Scientist: The binder covers a strand face and neighbouring loops on the Ig-like V-type domain of human CEACAM5. It is a 71-residue minibinder that makes contact mainly through its second and third helices.

Target: KLTIESTPFNVAEGKEVLLLVHNLPQHLFGYSWYKGERVDGNRQIIGYVIGTQQATPGPAYSGREIIYPNASLLIQNIIQNDTGFYTLHVIKSDLVNEEATGQFRVYPEL

Starting binder: DEKEEAKELAKDFLQFLEELLEEVSDERIKRMIKNMIIFVEPYRKSNRVTLEVVREIIKFFIERLEEAKAQ

This is the structural model for those sequences.
């Protein structure tokens, strides 16, 4: 089952978090990350079409996100507003999607 | 420029998908169209979309649609 693990779950402001993808399906066409608990195009961070090897920033892209070939998302220079949920949408070659949601919390530096 | 052409192509494809969704009665094909709409919608507004990416998306969908109709 597709799942997202945040590493770390409690991240200090200014540090980074990896949203690590587990059980990514075989035979993918592409995937997209969204801020929030659901797929909402107005909150898309990055889309990726595997055959092109091109990542396409969306409306929620902040410049601090890096997408990896295994769909994992690294977010650097974390700010308080980054706290919350992140949803991965995977487009398989048969056009049947899978979704998973992860989360992390940001705590302030002293 | 190519960026504007790519966004226009993505917009045209999205319009095509929305119209096709209204015409199709097969629930499996409807779901395929809906999933494609969700994936494509942000590309019409992207700062960095390319023609290569949009053309690959369109090709992918057409091939999958033809396969589904043949079943």
């Amino acid at each position: 089952k597709l799942t997202i693990e945040s590493t770390p779950f409690n991240v200090a402001e200014g540090k980074e978090v990896l949203l690590l993808v587990h059980n990514l399906p075989q035979h993918l066409f592409g995937y997209s990350w969204y801020k929030g608990e659901r797929v909402d195009g107005n909150r898309q961070i990055i889309g990726y079409v595997i055959g092109t090897q091109q990542a396409t920033p969306g409306p929620a892209y902040s410049g601090r996100e890096i997408i990896y070939p295994n769909a994992s998302l690294l977010i650097q220079n974390i700010i308080q507003n980054d706290t919350g949920f992140y949803t991965l949408h995977v487009i398989k070659s048969d056009l049947v999607n899978e979704e998973a949601t992860g989360q992390f919390r940001v705590y302030p530096e002293l | 420029d190519e960026k504007e052409e790519a966004k226009e192509l993505a917009k045209d494809f999205l319009q095509f998908l929305e119209e096709l969704l209204e015409e199709v009665s097969d629930e499996r094909i409807k779901r395929m169209i809906k999933n494609m709409i969700i994936f494509v919608e942000p590309y019409r507004k992207s700062n960095r979309v390319t023609l290569e990416v949009v053309r690959e998306i369109i090709k992918f969908f057409i091939e999958r649609l033809e396969e589904a109709k043949a079943q």

Colleague: All the structures and outcomes here are computed, so real binding may differ.

Scientist: What would you expect I38N+F39S to do to binding?

Colleague: Probably weaken it. In helix 2, Ile38 rests against target His89, and Phe39 against target Phe29, Tyr31, Val49 and Ile91. The polar replacements only graze this largely hydrophobic surface, and binder Asn35 loses its hydrogen bond to the target's Leu95 backbone.

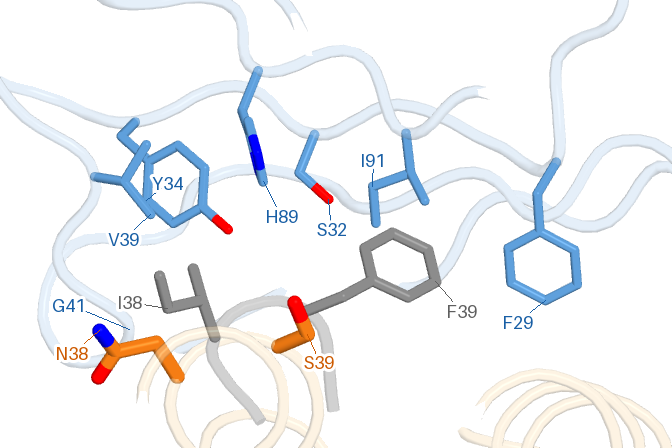
I38N+F39S, with old side chains gray, new ones orange and target residues, including Phe29, His89 and Ile91, blue. Throughout, dashed lines are the polar contacts of just the one model drawn; only those that persist from model to model count as bonds in the text.

Scientist: Is M32L+N35T+E52S+R64A an upgrade?

Colleague: No, a predicted downgrade. Binder Thr35 bonds to target Asn97 instead of the Leu95 backbone. Binder Leu32 and Ala64 still touch Leu95, while binder Ser52 keeps target Gln54 but loses Thr52. No single substitution can be blamed.

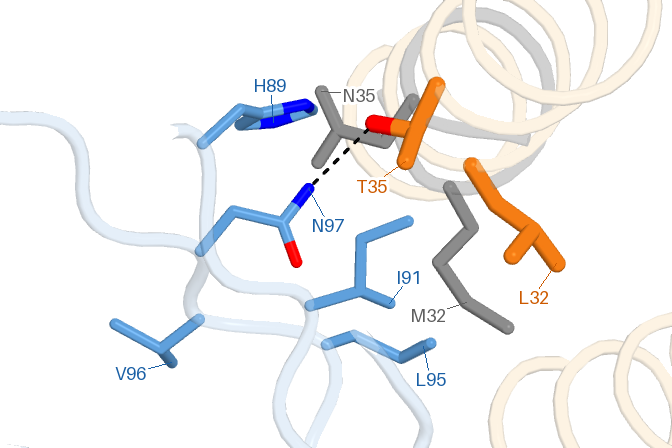
M32L+N35T beside target Ile91, Leu95 and Asn97.

Scientist: Does V53L+F60L bind more tightly or more loosely than the running best?

Colleague: Far more loosely, by prediction. In helix 3, Val53 meets target Val49, Thr52 and Gln54, and Phe60 spans target Phe29, Ile91, Ser93 and Leu95. The mutant cannot be placed reliably, so the cause is unclear.

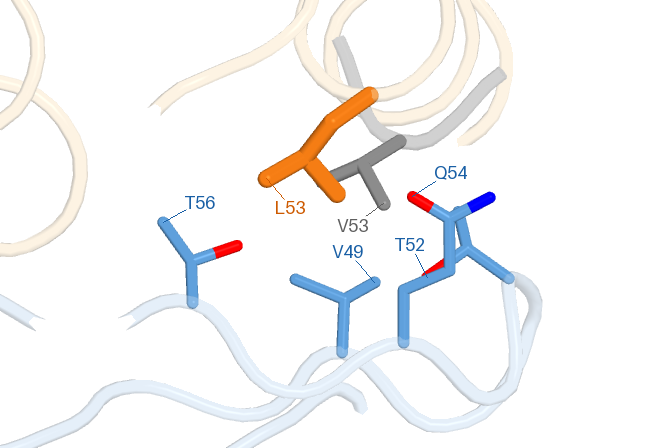
V53L among target Val49, Thr52 and Gln54.

Scientist: Summarise the binding consequence of N35Y+P42L+E52H+F60M.

Colleague: Greatly reduced predicted binding. This replaces hydrogen-bond partners of target Leu95 and Gln54, a proline against target Gln44 and a ring against target Phe29. No dependable pose emerges to show which matters.

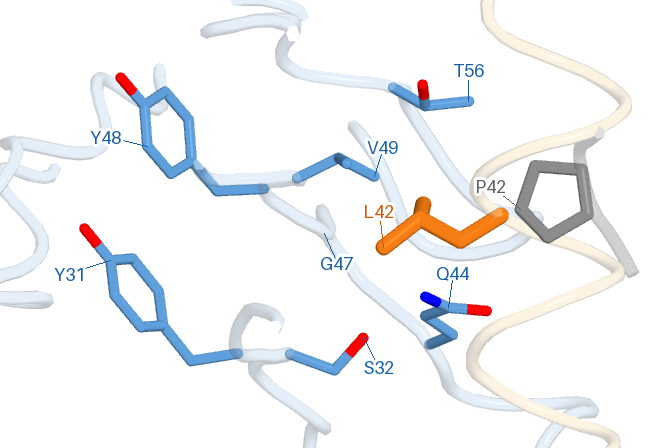
P42L near target Tyr31 and Gln44, with the old binder laid onto the new pose.

Scientist: What should E18R+I57F do to binding?

Colleague: Probably nothing. Binder position 18, in helix 1, makes no lasting contact either way. Binder Phe57 meets target Phe29 and Val49 as isoleucine does, so the ring seems tolerated.

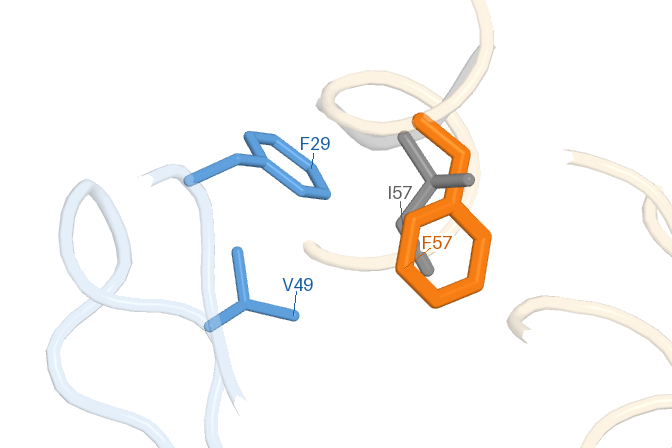
I57F beside target Phe29 and Val49.

Scientist: Is I33A+F60V an upgrade?

Colleague: Yes, a predicted upgrade, and it becomes the running best. Binder Val60 keeps only target Phe29 of the ring's partners, binder Met36 now also reaches Phe29, and position 33 stays off the interface. Less bulk may let the helices settle differently, but the contacts don't clearly explain the gain.

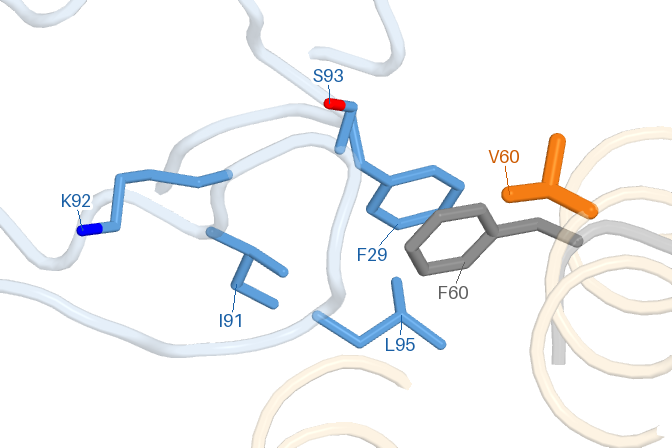
F60V near target Phe29, Ile91, Ser93 and Leu95.

Scientist: Is F16W+E52A tighter or looser than the running best?

Colleague: Looser, in the prediction. Binder Ala52 cannot make glutamate's hydrogen bond to target Gln54. Binder position 16 has no steady target contact, though tryptophan could disturb the fold, so either substitution might be responsible.

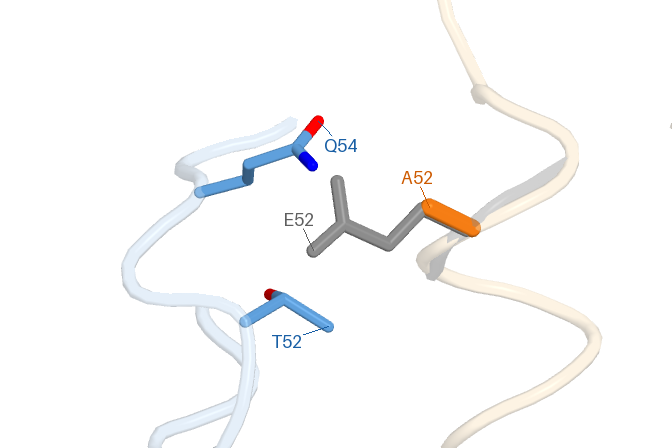
E52A beside target Thr52 and Gln54.

Scientist: Summarise the effect of I38Y+V53Q.

Colleague: Sharply reduced binding is expected. Binder Ile38 fits against target Val39 and His89, and binder Val53 against target Val49, Thr52 and Gln54. Their larger, more polar replacements only skim the target, suggesting a poor fit. The binder shifts, and its Asn35 loses the bond to target Leu95.

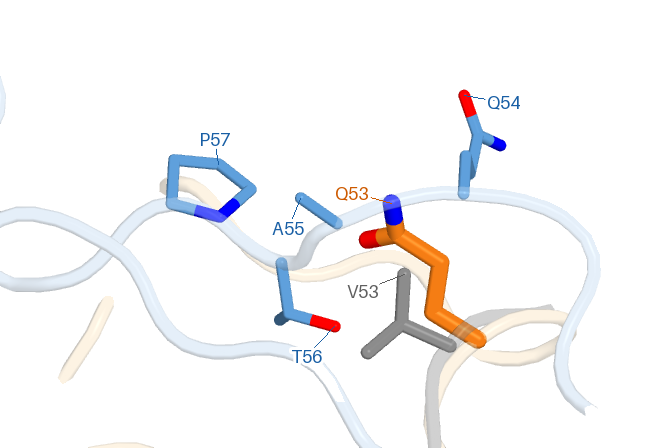
V53Q near target Gln54 and Thr56, with the old binder laid onto the new pose.

Scientist: What would you expect from I38K+Y43F+I57F?

Colleague: Much stronger predicted binding, making this the running best. Binder Lys38 retains target Val39 and His89 and adds a salt bridge to Glu99, plausibly because lysine offers both a nonpolar stem and a charged tip. Binder Phe43, lacking the hydroxyl, touches target Gly47 as well as Thr56, while binder Phe57 keeps target Phe29 and Val49. Binder Asn35 also gains a backbone hydrogen bond to target Asn97. The credit belongs to the set.

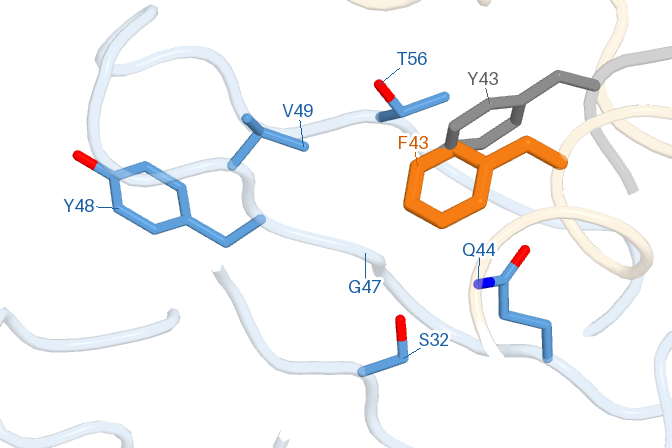
Y43F beside target Gly47, Val49 and Thr56.

Scientist: Is K45L+N47K+T50S+V60H an upgrade?

Colleague: No, more of a predicted sidegrade. Binder Leu45 gives up a hydrogen bond to target Asn42, and binder His60 bonds to the target's Ser93 backbone as binder Arg64 lets go of it. In the binder's loop, Ser50 preserves the bond to target Gln54, and position 47 stays clear.

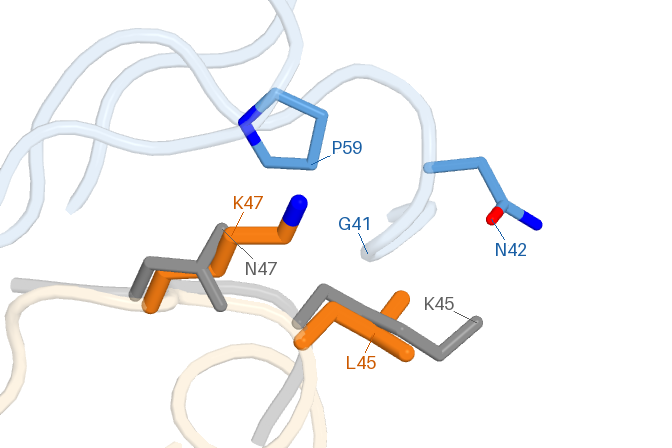
K45L+N47K with target Gly41, Asn42 and Pro59.

Scientist: Does R28K+V40T+K45L bind more tightly or more loosely?

Colleague: Slightly more loosely, as modelled. Binder positions 28 and 40 have no stable target contact. Binder Leu45 still touches target Gly41 and Asn42 but loses Pro59 and the Asn42 hydrogen bond, which may cost a little.

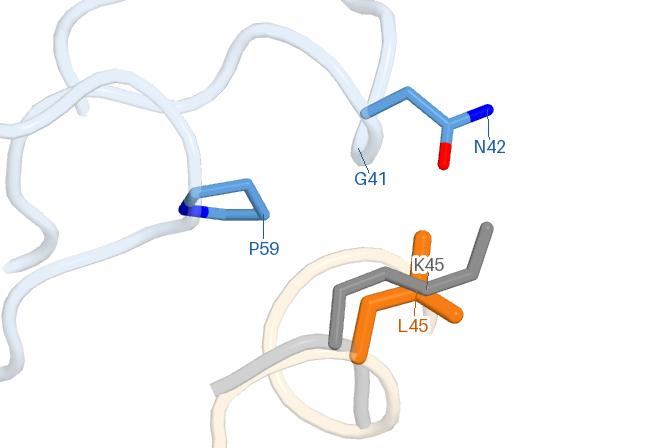
K45L near target Gly41, Asn42 and Pro59.

Scientist: Summarise the consequence of V40T+V60H+I62N.

Colleague: Essentially unaltered predicted binding. Binder His60 again takes over binder Arg64's bond to target Ser93, perhaps a near-even exchange. The other two positions remain off the interface.

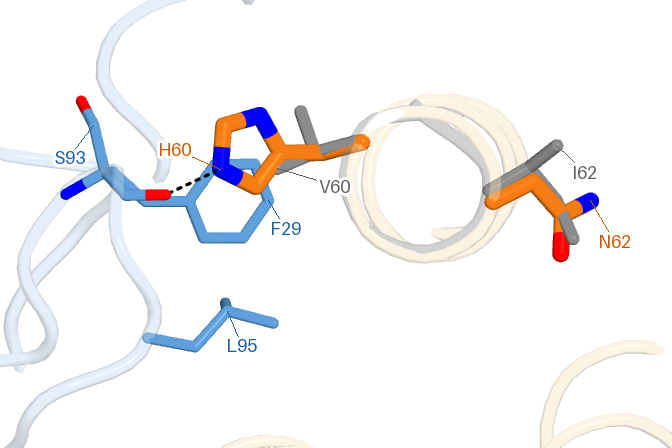
V60H+I62N with target Phe29, Ser93 and Leu95.

Scientist: What should D26S+K45L+N47K+V60H do to binding?

Colleague: Probably nothing. The binder's loop positions 26 and 47 don't engage the target. Its Leu45 forfeits the bond to target Asn42, and its His60 repeats the exchange at target Ser93.

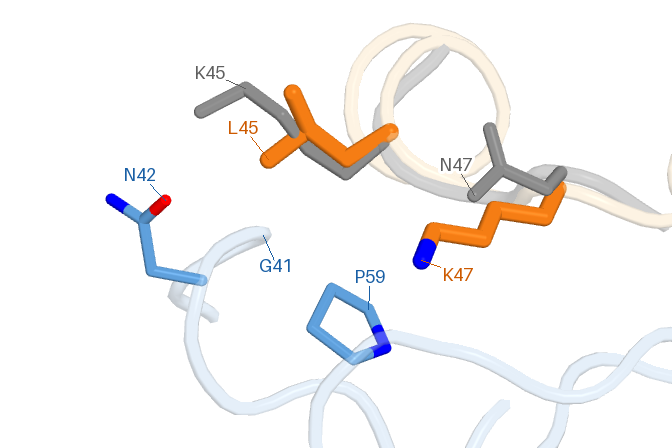
K45L+N47K with target Gly41, Asn42 and Pro59.

Scientist: Is M32I+K38L+E52Y an upgrade?

Colleague: No, a large predicted downgrade. Leucine cannot form binder Lys38's salt bridge to target Glu99, and the other substitutions replace partners of target Leu95, Thr52 and Gln54. With no trustworthy pose, the lost charge is only a suspect.

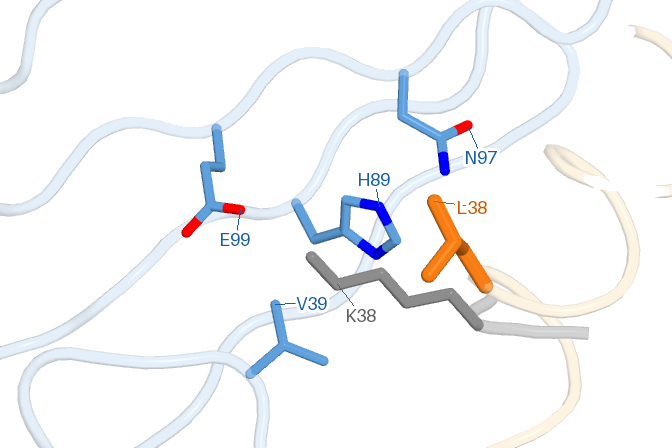
K38L near target Val39, His89 and Glu99.

Scientist: Is F43Y+E56N tighter or looser than the running best?

Colleague: Far looser, by prediction. Yet binder Tyr43 keeps target Gly47 and Thr56, and binder Asn56 keeps target Val49 and Thr52. Binder Asn35 bonds differently to target Asn97, but the contacts hardly explain such a drop. Burying a hydroxyl or removing a charge might contribute.

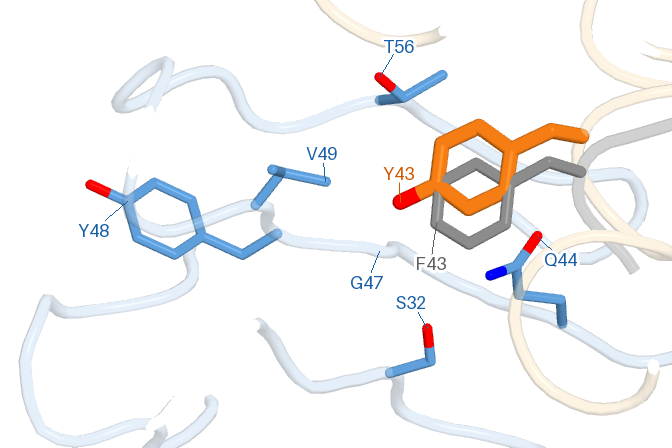
F43Y beside target Gly47, Val49 and Thr56.

Scientist: Summarise the effect of K7R+R44T+E52A+V60H.

Colleague: Slightly enhanced predicted binding, so this mutant becomes the running best. Binder His60 keeps target Phe29 and takes over the Ser93 bond, binder Ala52 loses the bond to target Gln54, and binder positions 7 and 44 make no steady contact. E52A and V60H each appear in earlier mutants that bring no gain, so the source is uncertain.

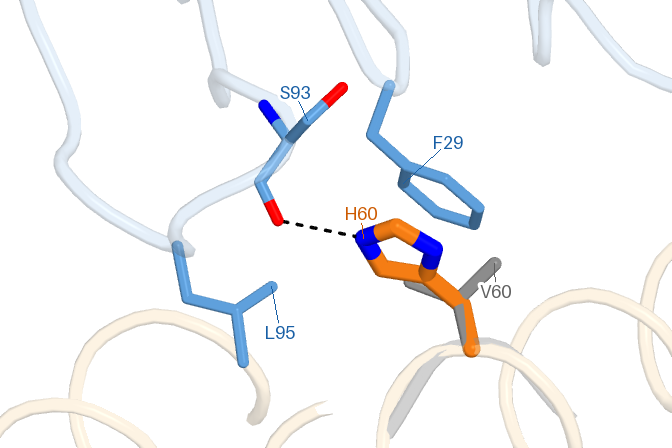
V60H beside target Phe29, Ser93 and Leu95.

Scientist: Which design is best overall?

Colleague: That one, which carries K7R+I33A+I38K+Y43F+R44T+E52A+I57F+F60H relative to the start. It is predicted to bind far better than the starting binder, with a confidently modelled interface.

Final binder: DEKEEARELAKDFLQFLEELLEEVSDERIKRMAKNMIKFVEPFTKSNRVTLAVVREFIKHFIERLEEAKAQ

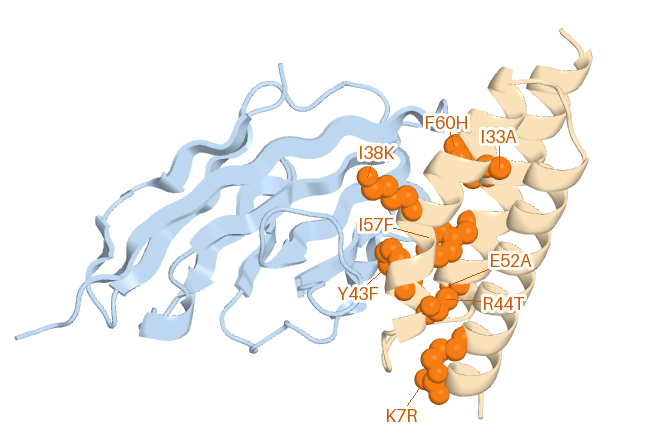
The final complex, with the target pale blue, the binder pale orange and side chains that differ from the start as orange spheres.

Scientist: What does this target want from a binder?

Colleague: The predictions favor a hydrophobic centre. Binder Phe39 and Phe57 cover the patch around target Phe29, binder Met32, Met36 and Phe61 gather around target Leu95, and compact binder Val53 sits against target Thr52 and Gln54. The largest step forward includes lysine at binder position 38, reaching target Glu99, and phenylalanine at 43, over target Gly47 and Thr56.

Around that centre, the favored design offers hydrogen bonds: its Asn35 to target Leu95 and Asn97, its Lys45 to Asn42, its Ser46 to Pro57, and its Thr50 to Gln54. Binder position 60 accepts valine or histidine, and the bond from position 52 appears dispensable in some combinations.

The predictions disfavor mutants that put small polar residues at binder positions 38 and 39, enlarge Val53, replace Asn35, swap Lys38 for leucine, or pair Tyr43 with Asn56. Each warning comes from combined substitutions, so none is established for one position alone.